Scientist: This site on a replication initiation protein from Gammaproteobacteria mixes greasy helical surface with charged side chains and exposed backbone. How can a 63-residue minibinder cover the former while satisfying the polar groups?

The target sequence: MSELVVFKANELAISRYDLTEHETKLILCCVALLNPTIENPTRKERTVSFTYNQYAQMMNISRENAYGVLAKATRELMTRTVEIRNTLVKGFEIFQWTNYAKFSSEKLELVFSEEILPYLFPVKKIHKI

The starting binder: MKKEVAKEFSKAADKLTKQFRKAMRRGSEAAKNGEDTEDVYEELQAIQDKFAKAYRRFLKELQ

In silico complex, binder last:
């Protein structure tokens, strides 16, 4: 188990760090709502939601502006990729941070990709240290 | 009064967001150069944990 953690730490996640401040805040807020202890989370467990009022409060912006700012950040985030390079074998993987967003009248629902989850949370699960 | 709680969280969130972006850039540069990224990955995790703690406290205080 500790060797598996080491191999994941040796796989280099290269974010295209063209993430804006709003995109980064959105990720951090959403990640805070995920449960880090779930192994192999389902799509529902990878889904986070919050209202436009909550977003306005989190960002200290007007309710009038919250939807537009959130929608722009979400649309941009949906285009962002992460690349994984294995230093032992030439090649790479590419996947998204998020792969589904639904804007309803009062809230956003956003789904994190399956592939990003292992890189969002510490590898300090119950394993030998 | 809730505006002041939101303002305090927004300031902390802005600071942590900037730290996170800087760490991401350092990790990307280390990866391009074939350098070890473990320290950067640990830093990103620490920033994420601080952010989550602040955000959960903020949500509590809105109730």
């Amino acid at each position: 188990m500790s060797e598996l953690v080491v191999f994941k730490a040796n796989e280099l996640a290269i974010s295209r760090y063209d993430l804006t401040e709003h995109e980064t805040k959105l990720i951090l807020c959403c990640v805070a709502l995920l449960n880090p202890t779930i192994e192999n989370p389902t799509r529902k467990e990878r889904t986070v939601s919050f209202t436009y009022n909550q977003y306005a409060q989190m960002m200290n912006i007007s309710r009038e502006n919250a939807y537009g700012v959130l929608a722009k950040a979400t649309r941009e985030l949906m285009t962002r990729t992460v690349e994984i390079r294995n230093t032992l074998v030439k090649g790479f993987e590419i996947f998204q941070w998020t792969n589904y967003a639904k804007f309803s009248s009062e809230k956003l629902e956003l789904v994190f990709s399956e592939e990003i989850l292992p890189y969002l949370f510490p590898v300090k699960k119950i394993h030998k240290i | 009064m809730k505006k002041e709680v939101a303002k305090e969280f927004s300031k902390a969130a802005d600071k942590l967001t900037k730290q996170f972006r800087k760490a991401m850039r350092r990790g990307s540069e280390a990866a391009k150069n074939g350098e070890d990224t473990e320290d950067v990955y640990e830093e990103l995790q620490a920033i994420q944990d601080k952010f989550a703690k602040a955000y959960r406290r903020f949500l509590k205080e809105l109730q």

Colleague: It begins by laying two helices across the site. Every structure and binding effect we discuss is computed, not measured.

Scientist: The first step is F20L/Q48I in the binder. F20, in helix 1, rests against target T24 and L28. Q48, in helix 2, meets target L28 and V31 and hydrogen-bonds to L120's backbone. Frankly, is this bad news for binding?

Colleague: Yes, predicted binding suffers badly, and no reliable bound arrangement emerges. Losing the aromatic ring, the hydrogen-bonding amide or both could be responsible.

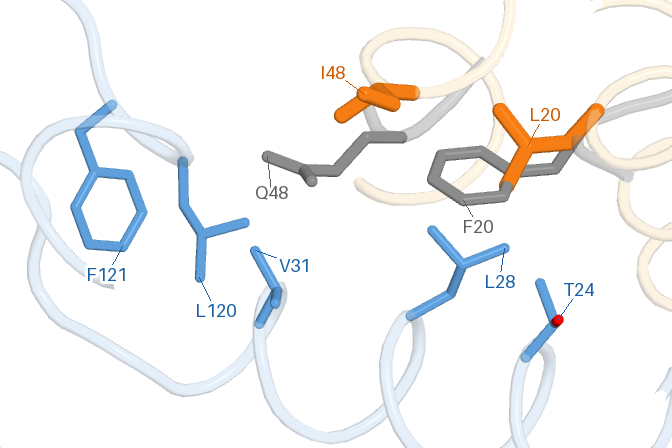
F20L/Q48I near target T24, L28, V31 and L120, with old side chains gray, new ones orange and target residues blue. Throughout, dashed lines are the polar contacts of just the one model drawn; the text goes by what most predictions agree on, which may be fewer bonds.

Scientist: Binder E35, in the loop, has no lasting contact, while Y55 on helix 2 lies against target A32, L33 and M58. Does E35G/Y55K strengthen binding?

Colleague: No, predicted binding gets far weaker, and the binder's placement becomes uncertain. Lysine probably fares poorly in that hydrophobic patch, though glycine may also loosen the loop.

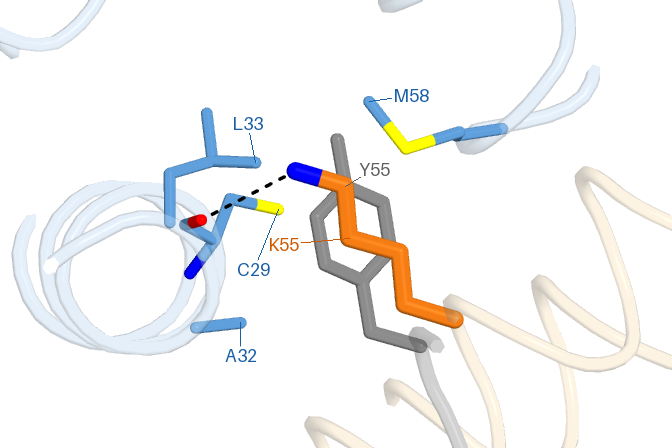
Y55K beside target C29, A32, L33 and M58.

Scientist: Binder R25 on helix 1 leans on target Y17, and Y41 on helix 2 grazes target P118, Y119 and F121. Does R25P/Y41L enhance affinity over the running best?

Colleague: No, modelled affinity is diminished. L41 reaches target A9, but P25 holds no contact. Proline lacks a backbone NH and may disrupt the helix.

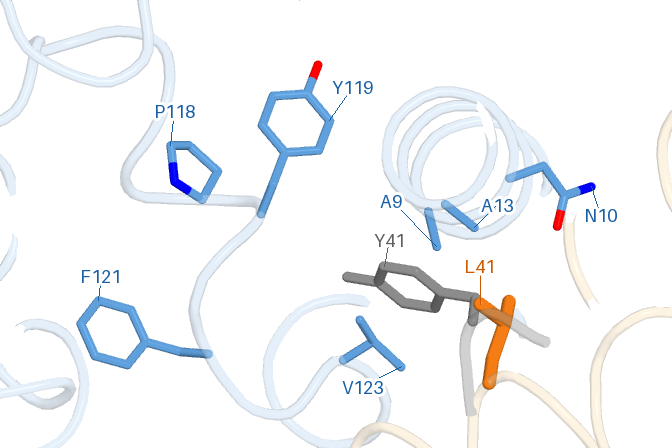
Y41L near target A9, P118, Y119 and F121.

Scientist: Binder M1 has no stable partner, and S28 on helix 1 touches target Y17. Does M1S/S28N weaken or strengthen the association?

Colleague: It strengthens the predicted association and becomes the running best. S1 stays unengaged, N28 only brushes target I14, and binder D14 approaches the like-charged target E21. These contacts don't explain the gain.

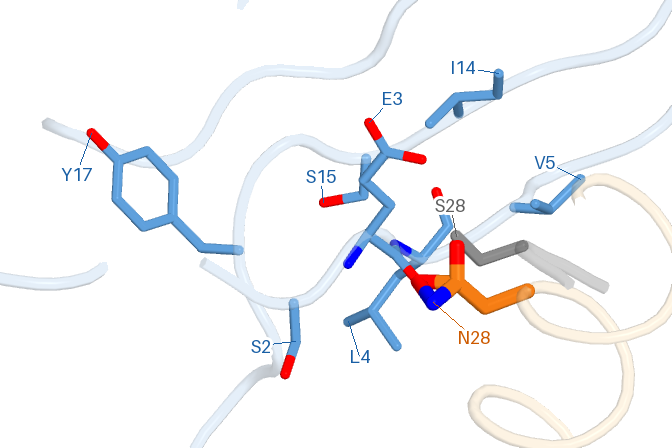
S28N near target I14, S15 and Y17.

Scientist: On binder helix 2, E38 skims target F7, and F58 lies against target Q57 and M58. Claim: E38A/F58Y binds better than the running best. Agree or disagree?

Colleague: Disagree; it's predicted to be about equal, so it isn't kept. A38 grazes target N10, while Y58 keeps a ring against target M58, plausibly a conservative exchange.

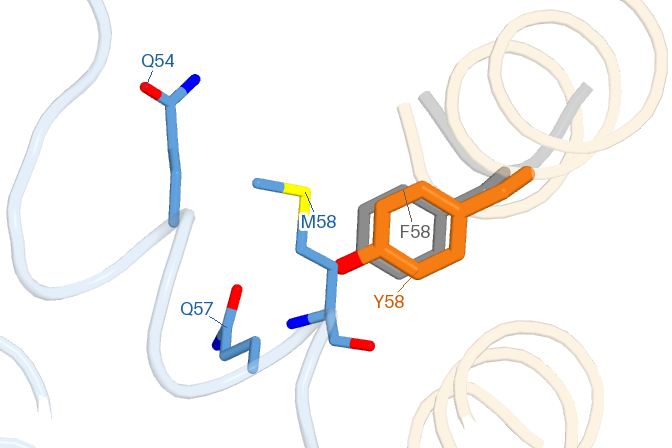
F58Y beside target Q54, Q57 and M58.

Scientist: On binder helix 1, R21 hydrogen-bonds to target L19's backbone and lies along T20, E21 and T24. Binder M24 meets target W97. Is R21W/M24K bad news?

Colleague: Yes, computed binding suffers. The binder shifts, with W21 keeping the L19 bond and E21 contact but leaving T20 and T24. K24 trades target W97 for Y17 and a bond to S15's backbone, which apparently doesn't repay the lost packing.

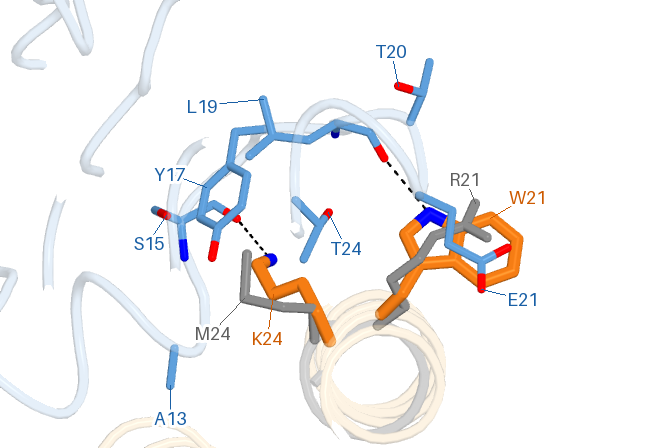
R21W/M24K near target S15, Y17, L19 and E21.

Scientist: Binder T17 on helix 1 nestles among target E21, T24 and K25, while binder Q48 meets target L28 and V31. Does T17W/Q48Y strengthen binding?

Colleague: No, it's expected to be much weaker, with no dependable bound structure. One or both bulky rings may prevent the helices from seating.

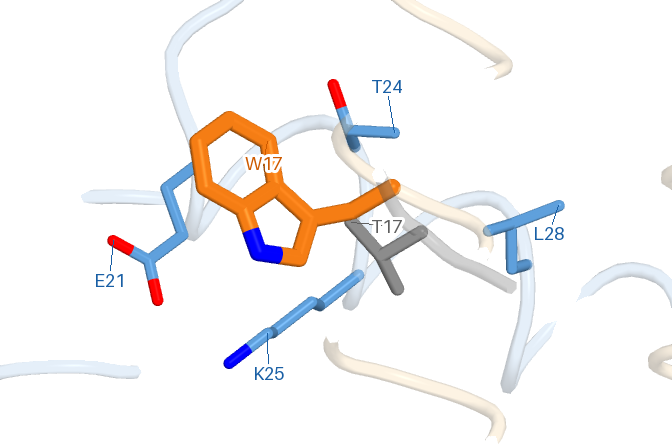
T17W among target E21, T24, K25 and L28.

Scientist: Binder R25 now grazes target D18, and Y41 rests on target Y119, hydrogen-bonding to its backbone. Does R25Q/Y41W show enhanced affinity?

Colleague: No, predicted affinity is comparable, and the running best stands. Q25 still grazes D18. W41 loses the bond but covers target A13 and Y119, so added packing may compensate.

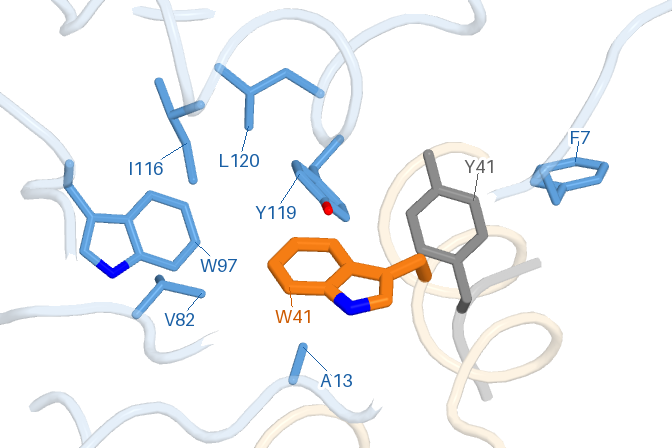
Y41W near target A13 and Y119.

Scientist: Binder T37, in the loop, brushes target L12, and Y55 still meets target A32, L33 and M58. Does T37I/Y55L weaken or strengthen the association?

Colleague: It strengthens it in the model, and both mutations carry forward. I37 settles against L12, while L55 keeps tyrosine's partners and adds target C29. Aliphatic side chains plausibly suit both greasy spots, though neither mutation can take sole credit.

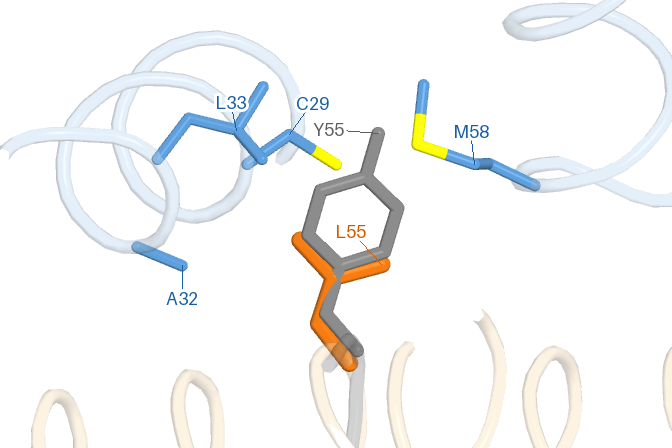
Y55L beside target C29, A32, L33 and M58.

Scientist: Binder N28 now hydrogen-bonds to target S15's backbone, and F58 touches target Q57 and M58. Claim: N28Q/F58L is the better binder. Agree?

Colleague: Disagree; predicted binding is about equal, so neither mutation stays. Q28 keeps the bond and meets target I14, and L58 retains M58. Both seem to do their predecessors' main jobs.

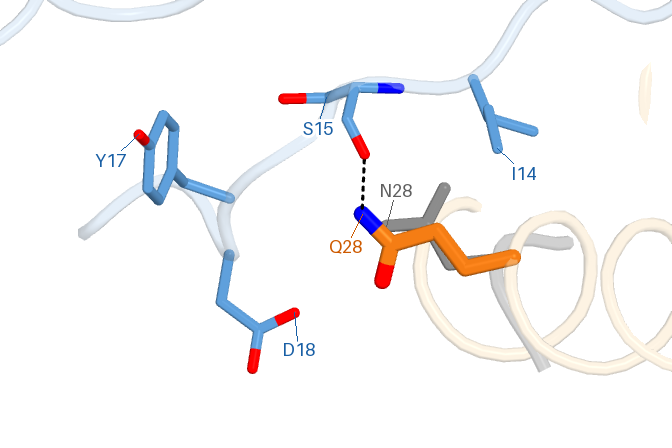
N28Q near target I14 and S15.

Scientist: Late in binder helix 1, R25 lies against target D18, and A31 against target I14. Honestly, is R25G/A31L bad news?

Colleague: Yes, modelled binding suffers. G25 loses D18, and L31 finds no partner beyond I14. Like proline earlier, glycine may destabilize the helix where glutamine doesn't, though each comes with another mutation.

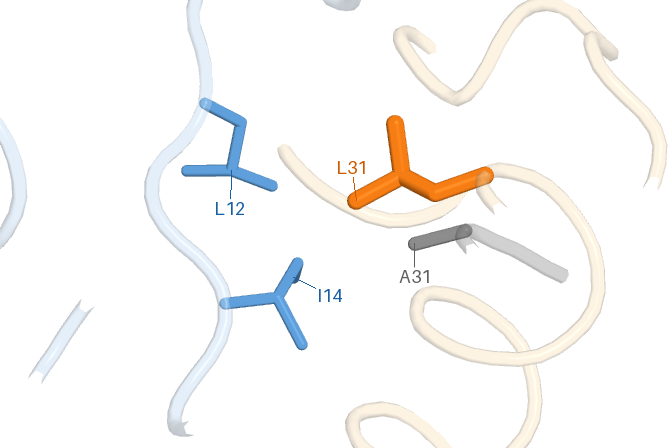
A31L beside target L12 and I14.

Scientist: Binder F9 on helix 1 covers target M58, and Y41 bonds to target Y119's backbone. Does F9H/Y41W strengthen binding?

Colleague: No, computed binding stays about the same, and the pair is dropped. H9 hydrogen-bonds to M58's backbone, and W41 lies against target I14 and Y119. Binder I37 gains target A13, but binder T17 and F58 lose target E21 and M58, respectively. The changes may cancel.

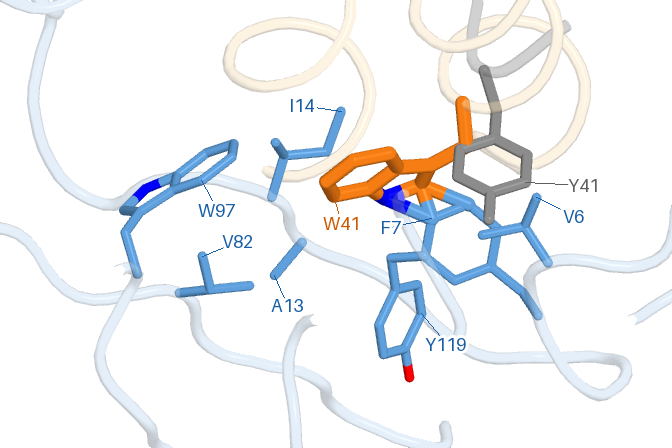
Y41W near target A13, I14 and Y119.

Scientist: Early in helix 1, binder A6 skims target Q57, while binder F58 meets target Q57 and M58. Does A6S/F58Y enhance affinity over the running best?

Colleague: Yes, predicted affinity is enhanced, and both mutations are kept. S6, Y58 and the unchanged S10 hydrogen-bond to the backbones of target Q57, M58 and M59, respectively. That seems to outweigh binder Q48 leaving target L28 and L55 leaving M58. F58Y brings no gain alongside E38A, so S6 may matter, alone or with the tyrosine.

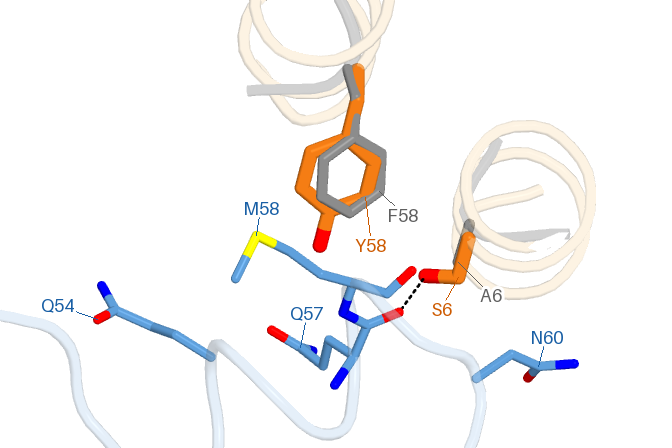
A6S/F58Y near target Q57, M58 and N60.

Scientist: Binder S10 on helix 1 both touches and bonds to target M59, while binder E35 remains unengaged. Does S10W/E35T weaken or strengthen the association?

Colleague: It's predicted to weaken it. T35 merely brushes target L12. W10 leaves M59, meets target N60 and bonds to Q57's backbone, while S6 loses its bond there. The large ring probably disturbs the serines' arrangement.

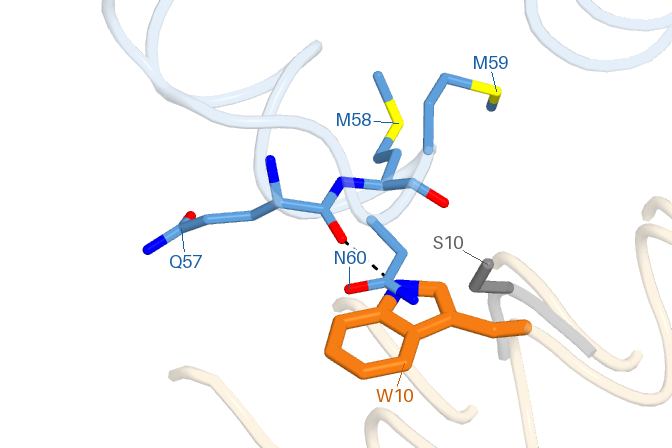
S10W beside target Q57, M59 and N60.

Scientist: Binder S6 and S10 bond to the backbones of target Q57 and M59. Claim: S6T/S10H beats the running best. Agree or disagree?

Colleague: Disagree; it's expected to bind worse. T6 holds no contact, and H10 switches to target N60 and Q57's backbone. Binder Q48 also loses its bond to target L120. Both replacements can hydrogen-bond, so size and geometry likely matter too.

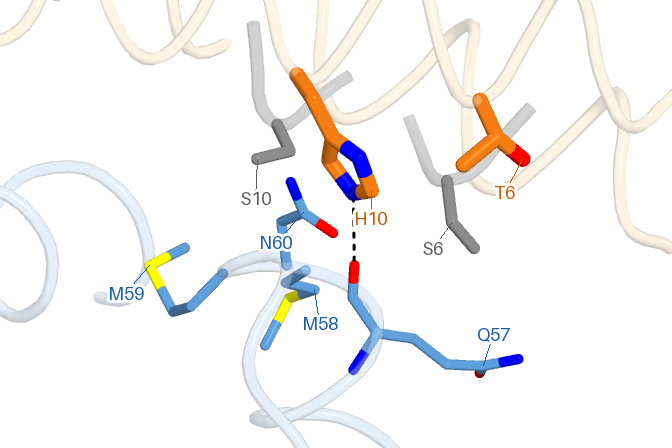
S6T/S10H beside target Q57, M59 and N60.

Scientist: On binder helix 1, A13 has no lasting partner, while M24 lies against target I14 and W97. Is A13M/M24G bad news for binding?

Colleague: Yes, predicted binding suffers greatly. M13 reaches target K25 and M59, but G24 loses its partners, and binder S6 and S10 lose their bonds. Glycine may leave a cavity and weaken the helix, while M13 may displace the serines.

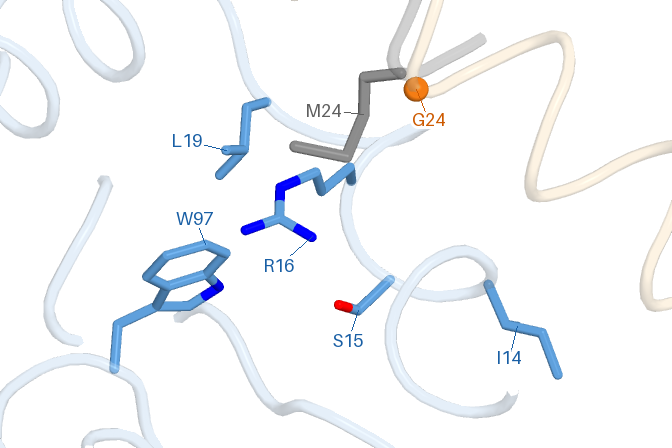
M24G near target I14 and W97.

Scientist: Which design comes out best overall?

Colleague: The one carrying M1S/A6S/S28N/T37I/Y55L/F58Y. It has a confidently modelled interface and is predicted to bind far better than the start.

Its sequence: SKKEVSKEFSKAADKLTKQFRKAMRRGNEAAKNGEDIEDVYEELQAIQDKFAKALRRYLKELQ

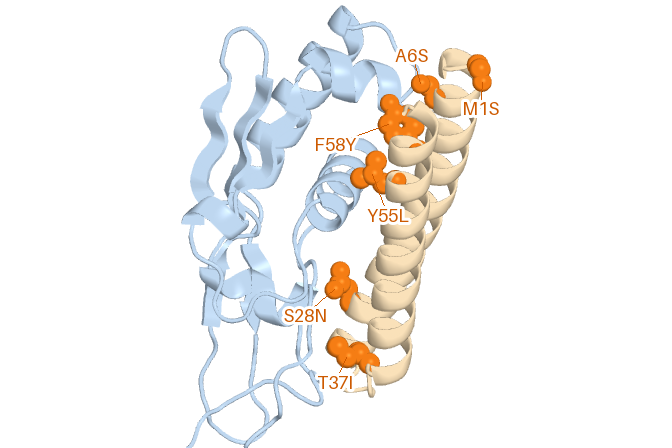
The final complex, with the target pale blue, the binder pale orange and side chains that differ from the start as orange spheres.

Scientist: So what does this target want from a binder?

Colleague: The predictions favor hydrophobic packing flanked by hydrogen bonds to the target's backbone. Binder F20 and F51 cover target L28, L55 meets target A32 and L33, M24 reaches target I14 and W97, and I37 rests on target L12.

On the polar side, they favor small serines at binder positions 6 and 10, together with Y58, along target Q57 to M59. Binder R21, Y41 and the amides at 28 and 48 supply further backbone bonds, and D14 forms a salt bridge with target K25. Positions 9, 28, 41 and 58 appear to allow some substitution.

Because the mutations come in pairs, individual blame is an inference. Still, the predictions argue against bulky rings at binder positions 10, 17, 21 and 48, lysine at 24 or 55, glycine at 24 or 25, proline at 25, and giving up F20 and Q48 together.